User: The target is a DUF6314 domain-containing protein from Palleronia.

Target sequence: MTPQLEDFEGAWRLTRIVADRRDTPDANFTGSARFTPDGPVLRYVETGRLEMGETVLEAEQSHLWRMDGNRFRVCFADGRPFHSFDASVLQPEARHDCAPDLYLVRYDFTAWPAWTAEWTVTGPRKDYVATSRYSRPDR

Starting minibinder: PVDLSGATLTIRWTDADGVERVLRVRVDDVDAIPDRRFRFPPGAVVEVDGLRVPLDTTVELRRLVRAIETL

Folding the sequences together gives this model.
């Protein structure tokens, strides 16, 4: 069964691993995410700590998720489009073009409520894969 | 990940006199950014497109930009 928009609601444990094919350190992000209803939209907020070589950052990032026909539509916090994907597929794919770079995401909902988003980013100076893993907090 | 192509990062802080300060960093070519350390007072924050990153007092700008791109 594919998740519906409301199935994302609430808190998630989040880890992200970035494997960089260029000569840069890999990065690890550990934190949490939360989807909060705001009318027909879910507000996505992730917070956590990124470690990359000697660099350590705390960060907060927001997106908006909505259903648009048979697709999930993900937007930046100001409402500009980011990407969209088929809500009826367990392993949907999407792209976000930002010339000269290409951002491809592959979601995997086959082990719901555990799920992943894998971003592959390629461009003249970029070549990395960022894999985010989501799970519900322990009971 | 954060889409920084052609973006300008806004670094904001309040100085010792209570005046708000802003530094804008253009991210056109990460490799062209100097690998230099900058000092910011406590409470400095980088903002772009719904992303907020509080900064430590010493920041290596190129490493900061590369790390932000992975978020």
């Amino acid at each position: 069964m594919t998740p519906q928009l409301e199935d994302f609601e609430g808190a998630w444990r989040l880890t992200r691993i970035v494997a960089d094919r260029r000569d840069t350190p890999d990065a690890n992000f550990t934190g949490s995410a939360r989807f909060t209803p705001d009318g027909p939209v879910l507000r996505y907020v992730e917070t956590g700590r990124l470690e990359m070589g000697e660099t350590v950052l705390e960060a907060e990032q927001s997106h908006l998720w909505r259903m648009d026909g048979n697709r999930f539509r993900v937007c930046f916090a100001d409402g500009r489009p980011f990407h969209s994907f088929d809500a009826s597929v367990l392993q949907p794919e999407a792209r976000h073009d930002c010339a000269p770079d290409l951002y491809l995401v592959r979601y995997d909902f086959t082990a719901w409520p555990a799920w992943t988003a894998e971003w592959t980013v390629t461009g003249p100076r970029k070549d990395y894969v960022a894999t985010s893993r989501y799970s519900r907090p322990d009971r | 990940p954060v889409d920084l192509s052609g973006a300008t990062l806004t670094i904001r802080w309040t100085d010792a006199d209570g005046v708000e300060r802003v530094l804008r960093v253009r991210v056109d070519d990460v490799d062209a950014i100097p690998d230099r350390r900058f000092r910011f007072p406590p409470g400095a924050v980088v903002e772009v497109d719904g992303l907020r990153v509080p900064l430590d007092t010493t920041v290596e700008l190129r490493r900061l930009v590369r790390a932000i791109e992975t978020l």

Expert: All structures and binding effects discussed here are computed predictions, not laboratory measurements.

User: What do the binder substitutions D3Y and I68M do?

Expert: Predicted affinity increases, and this mutant becomes the incumbent. In the binder's N-terminal loop, Asp3 hydrogen-bonds to target His96 and rests against His96, Cys98 and Tyr103. Tyr3 keeps that packing, reaches target Phe76 and hydrogen-bonds to Arg80 instead, while binder Ser5 loses its bond to target Asp101. In helix 2, Met68 only grazes target Leu57, as isoleucine does. Neither substitution can take sole credit.

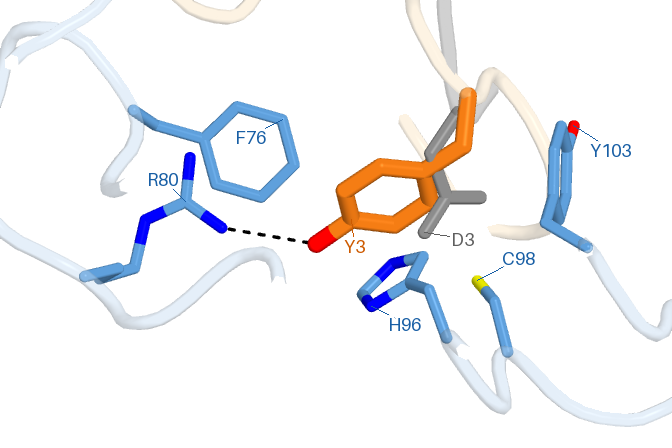
D3Y, with the old side chain gray, the new one orange, and target Phe76, Arg80, His96, Cys98 and Tyr103 blue. Dashes in these pictures mark polar contacts in a single prediction; the text counts only contacts that most of the models share.

User: What about Y3W with R66M?

Expert: The pair is expected to hurt and is dropped. Trp3 makes backbone hydrogen bonds with target Tyr103 and Lys126 but gives up tyrosine's packing and its bond to target Arg80, suggesting that the larger ring fits poorly. Binder position 66, in helix 2, makes little contact either way.

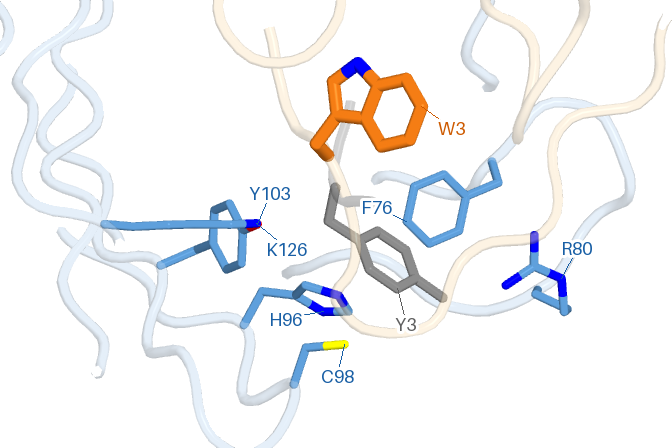
Y3W among target Arg80, His96, Cys98, Tyr103 and Lys126.

User: And D29E with L64F?

Expert: Predicted affinity is far lower, so the incumbent stays. Binder Asp29, in helix 1, forms a salt bridge with target Arg125, and binder Leu64, in helix 2, lies against target Leu57. Larger side chains might disturb either contact, but the mutant cannot be placed reliably enough to tell.

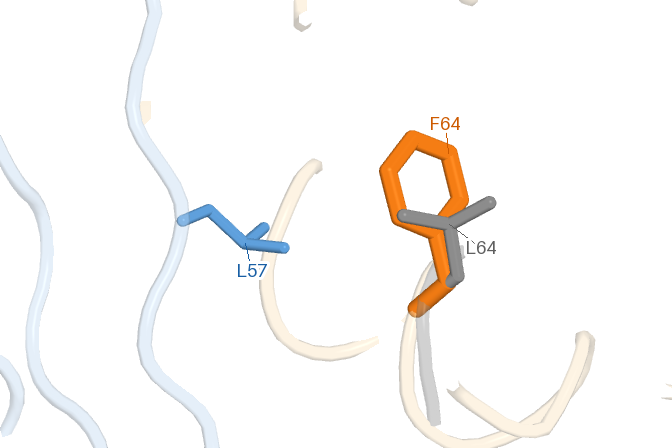
L64F beside target Leu57.

User: How do L51A and L71I fare?

Expert: The modelled interface deteriorates, and neither is kept. In strand 4, Ala51 loses most of leucine's contact with target Gln61. At the binder's C-terminus, Ile71 still meets target Leu50 and Ala59 but no longer Phe29. Binder Tyr3 also sheds much of its packing. Poorer surface coverage plausibly outweighs the gains, which include a salt bridge from binder Glu69 to target Arg22.

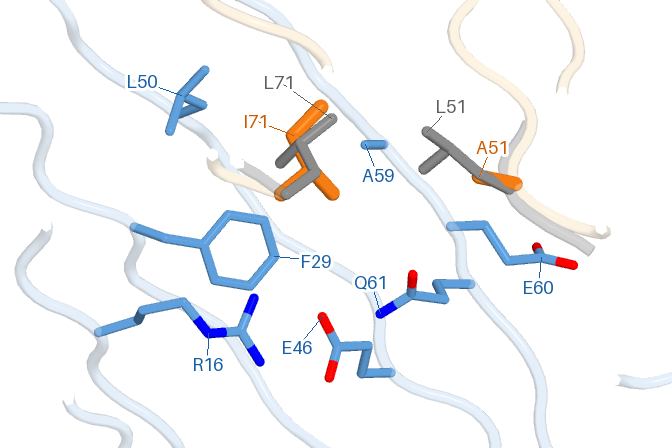
L71I and L51A with target Arg16, Phe29, Leu50, Ala59 and Gln61.

User: What does G50N do alone?

Expert: Predicted affinity decreases sharply, so glycine stays. Binder Gly50, in the loop before strand 4, shares a backbone hydrogen bond with target Ser62. The mutant has no dependable pose, leaving the cause unclear.

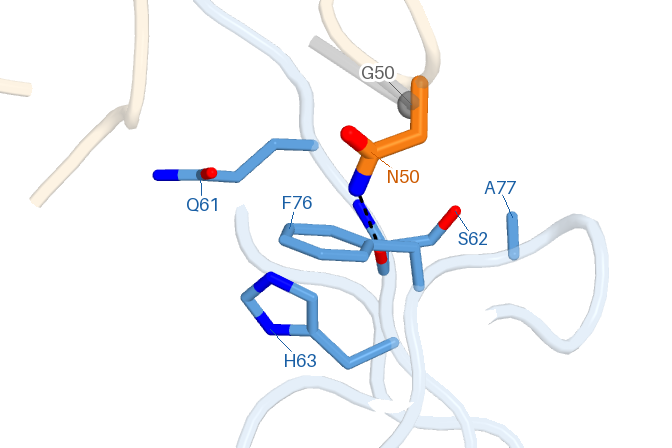
G50N near target Gln61, Ser62 and Ala77.

User: What happens with P54R?

Expert: The modelled interface improves greatly, making this the incumbent. Pro54, in strand 4, hardly contacts target Glu58, whereas Arg54 pairs with it backbone to backbone. Binder Asp56 also gains packing and a backbone bond with target Val56, despite approaching the like charge of Glu58. Proline has no amide hydrogen to donate, so replacing it probably lets the strands pair further. The new bond does not involve arginine's charge.

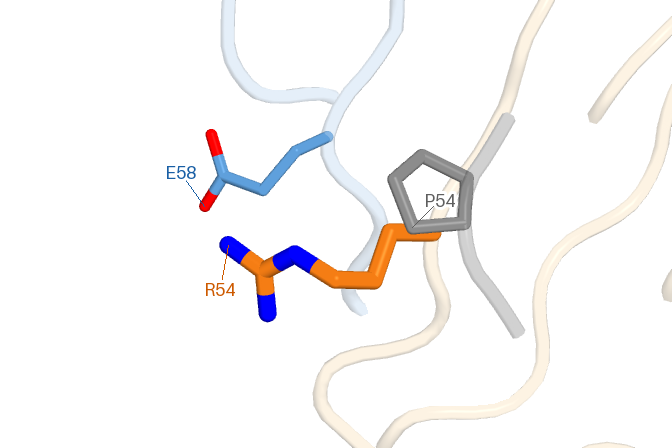
P54R opposite target Glu58.

User: And R36Y?

Expert: Predicted affinity is about the same, and the incumbent holds. Neither residue at this binder loop position makes lasting contact with the target. Elsewhere, binder Thr70 loses contact with target Ala27 at no evident cost.

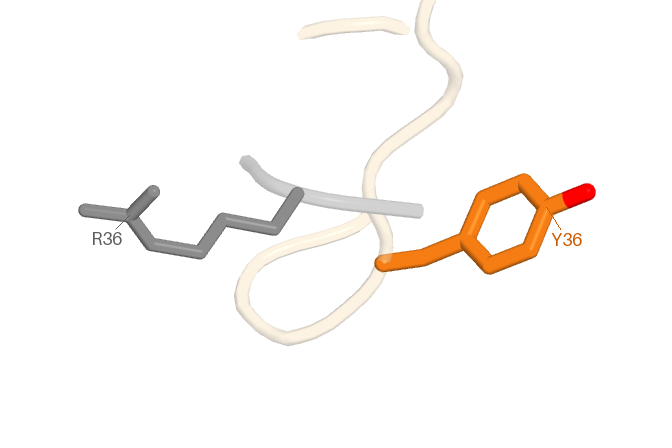
R36Y, with the old binder laid onto the new pose and no target residue close enough to draw.

User: What about P1Y with T70Y?

Expert: They are expected neither to help nor to hurt, and are not adopted. In helix 2, Tyr70 keeps threonine's contacts with target Val18 and Ala27, adds Met52 and Tyr128, and hydrogen-bonds to Asp20. At the N-terminus, Tyr1 retains target Trp119 and trades Tyr103 for Arg16 and Phe82. Losses may offset these gains, including binder Asp31's salt bridge to target Arg125 and binder Leu71's backbone bond to target Arg16.

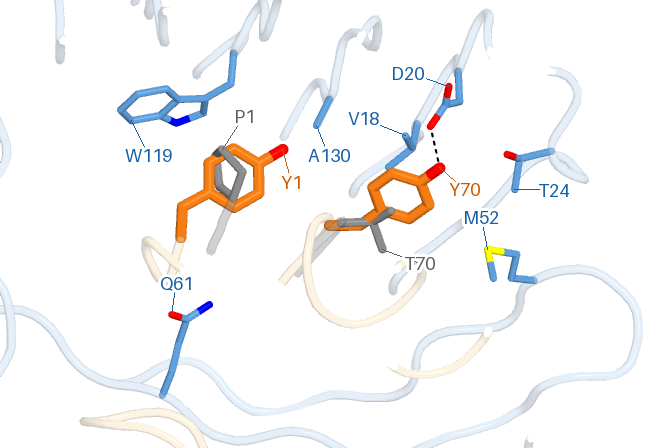
T70Y and P1Y with target Val18, Asp20, Met52 and Trp119.

User: How about D56A and R63M?

Expert: Predicted affinity holds steady, leaving the incumbent in place. In the loop after strand 4, Ala56 keeps the backbone bond to target Val56. It loses both a salt bridge to target Arg49 and a repulsion from Glu58, which may cancel. In helix 2, Met63 keeps contact with target Met52 and adds Thr55.

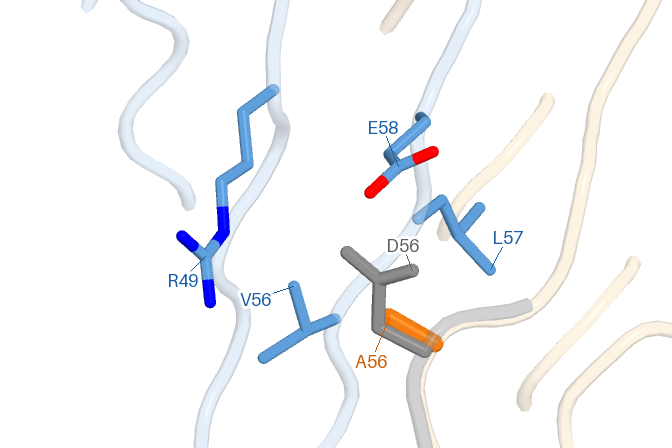
D56A beside target Arg49, Val56, Leu57 and Glu58.

User: What do G50T and R52Q do?

Expert: The modelled interface is no better or worse, so neither carries forward. Gly50 only skims the target in this incumbent, and Thr50 settles against target Ala77. In strand 4, Gln52 preserves arginine's backbone pairing with target Glu60, suggesting that the main chain matters most there.

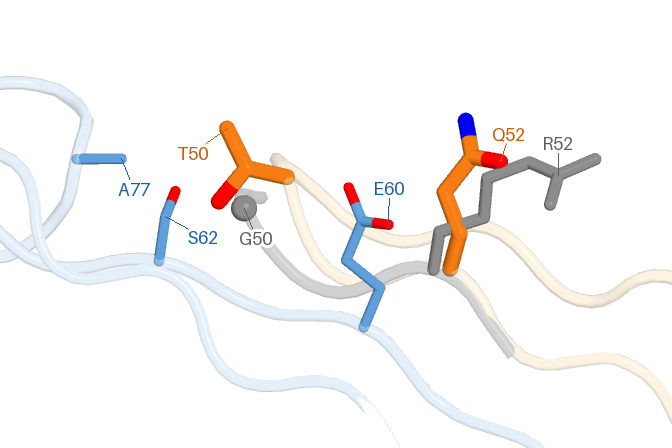
G50T and R52Q with target Glu60, Ser62 and Ala77.

User: And V53Y with R54N?

Expert: This mutant is expected to hurt badly and is discarded. Binder Val53 sits against target Leu57 and Ala59, while Tyr53 retains only Ala59, and binder Arg52 loses its backbone bond to target Glu60. Asn54 still pairs with target Glu58, so the likelier cause is the bulky ring disturbing strand 4.

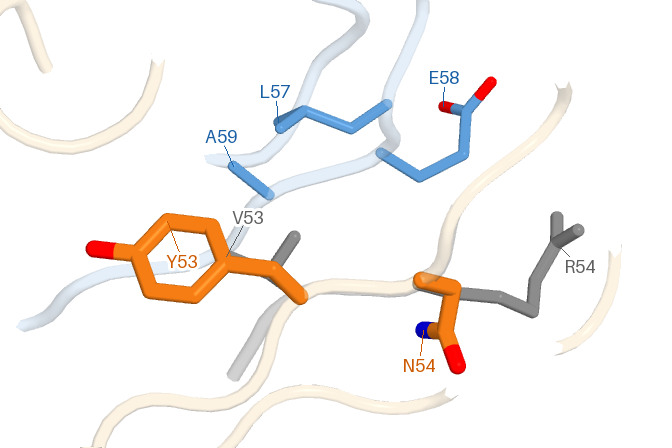
V53Y and R54N opposite target Leu57, Glu58 and Ala59.

User: What about P1I and D31K?

Expert: Predicted affinity is essentially unchanged, and the incumbent remains. Ile1 keeps target Trp119 and exchanges Tyr103 for Phe82 and Tyr128. In helix 1, Lys31 replaces a salt bridge to target Arg125 with a positive charge near Arg125 and Lys126. Either that bridge matters little or the new packing compensates.

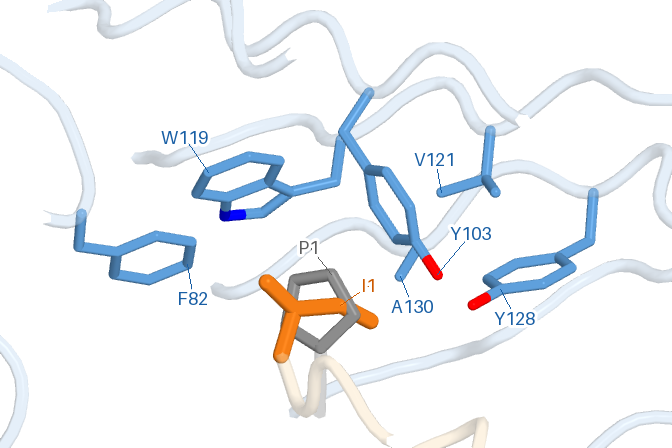
P1I among target Phe82, Tyr103, Trp119 and Tyr128.

User: How does G50V fare with T70Y?

Expert: No real change in affinity is expected, and both are set aside. Val50 gains contact with target Ala77. Tyr70 again covers more surface than threonine and bonds to target Asp20, without a net benefit. Since binder position 50 now accepts threonine and valine, size alone cannot explain G50N, which is modelled without the longer strand pairing.

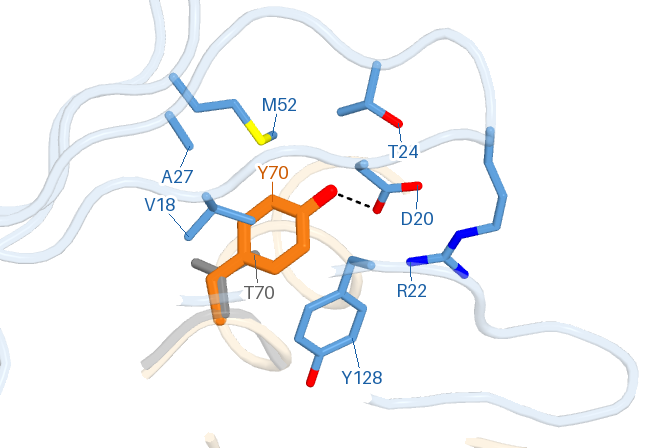
T70Y with target Val18, Asp20, Thr24, Ala27, Met52 and Tyr128.

User: What does R66E do?

Expert: Predicted affinity stays level, so arginine remains. Binder Arg66 leans on target Arg22 despite their shared charge, while Glu66 merely brushes target Thr24 and Met52. The repulsion goes, but so does the packing, and no salt bridge forms.

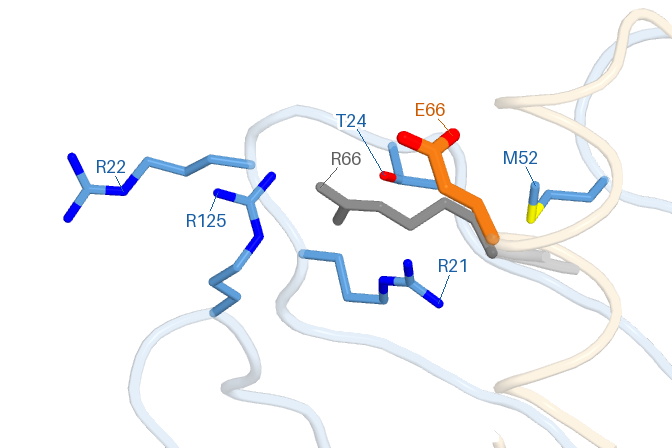
R66E near target Arg22, Thr24 and Met52.

User: And L64R with E69L?

Expert: The modelled interface deteriorates severely, and the mutant is rejected. In the incumbent's helix 2, Leu64 lightly touches target Leu57, and Glu69 has a backbone hydrogen bond with target Tyr128. No trustworthy pose emerges to explain the result. Both mutants that replace binder Leu64 fare very poorly, but each carries another substitution.

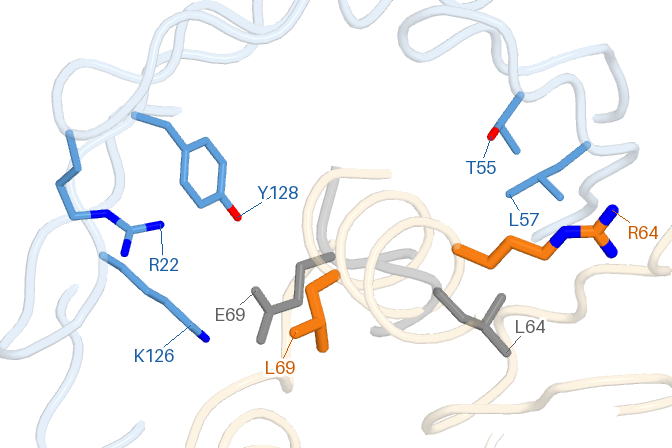
E69L and L64R with target Arg22, Leu57, Lys126 and Tyr128.

User: What about R54N with T70S?

Expert: Predicted affinity is comparable, and the incumbent stands. Ser70 keeps target Val18 but loses Ala27, while Asn54 maintains the backbone bond to target Glu58. This supports the inference that P54R works by removing proline, and points to V53Y as the damaging partner in the earlier pair.

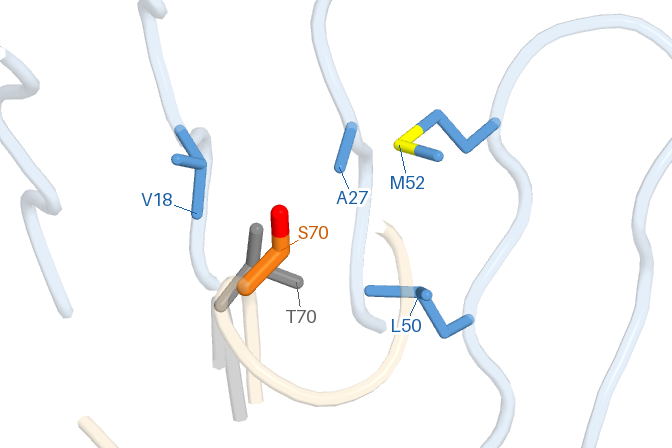
T70S beside target Val18, Ala27, Leu50 and Met52.

User: How do Y3D and R39V fare?

Expert: Predicted affinity is higher, and this mutant takes over as incumbent. The restored Asp3 regains its hydrogen bond to target His96 and keeps contact with Cys98 and Tyr103. Binder Pro1 gains target Val121, while binder Thr70 loses target Ala27. Binder loop position 39 has no persistent contact before or after. Opposite swaps at position 3 thus both accompany gains, so the partner substitutions or the changed background may be responsible.

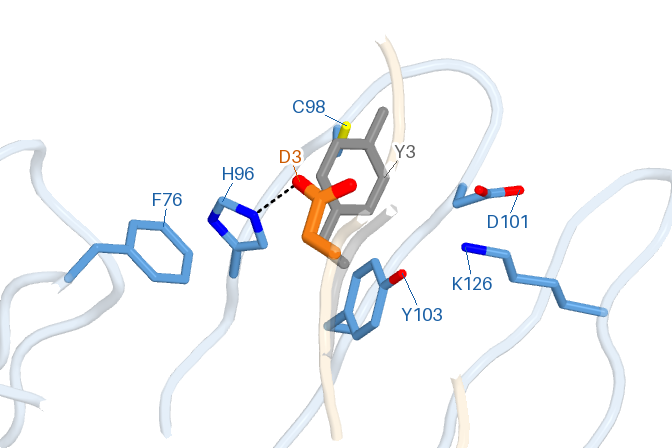
Y3D among target Phe76, His96, Cys98 and Tyr103.

User: And V53I?

Expert: The modelled interface is about as good, and valine stays. Ile53 covers the same target residues, Leu57 and Ala59, so one extra carbon appears to fit. Binder Thr57 gains a backbone bond to target Val56, while binder Leu64 loses its packing against target Leu57.

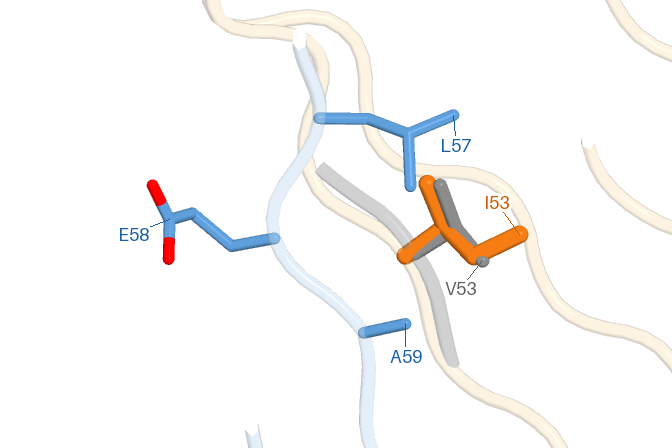
V53I opposite target Leu57, Glu58 and Ala59.

User: Which design is best overall, and what does this target want?

Expert: The best carries R39V, P54R and I68M, and its predicted affinity is far higher than the starting binder's.

Final sequence: PVDLSGATLTIRWTDADGVERVLRVRVDDVDAIPDRRFVFPPGAVVEVDGLRVRLDTTVELRRLVRAMETL

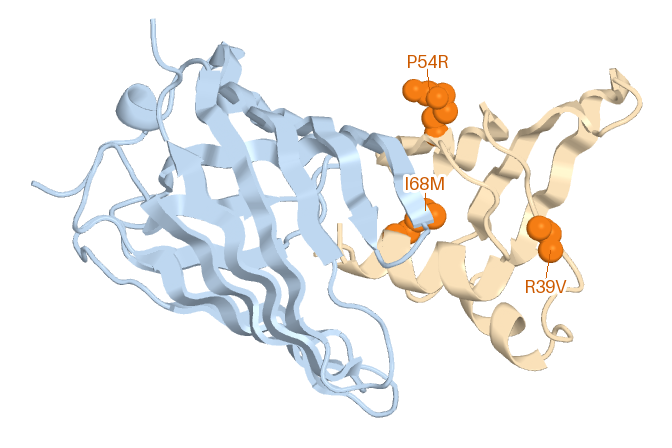
The final complex, with the target pale blue, the binder pale orange and side chains that differ from the start as orange spheres.

Above all, the predictions favor extended backbone pairing, joining binder positions 52, 54 and 56 to target Glu60, Glu58 and Val56. Side chains there can vary, but position 54 appears to need an amide hydrogen. Binder position 53 suits valine or isoleucine against target Leu57 and Ala59.

Around that strand, paired substitutions tentatively favor keeping the binder's leucines at 51, 64 and 71, against target Gln61, Leu57 and Phe29 respectively. Binder position 3 accepts aspartate or tyrosine beside target Cys98 and Tyr103. Positions 1 and 70 are permissive, and extra contact there brings no clear gain.

The predictions argue against proline at binder position 54, a bulky aromatic at 53 and probably tryptophan at 3. They also disfavor asparagine at 50, at least while the strand pairing is short.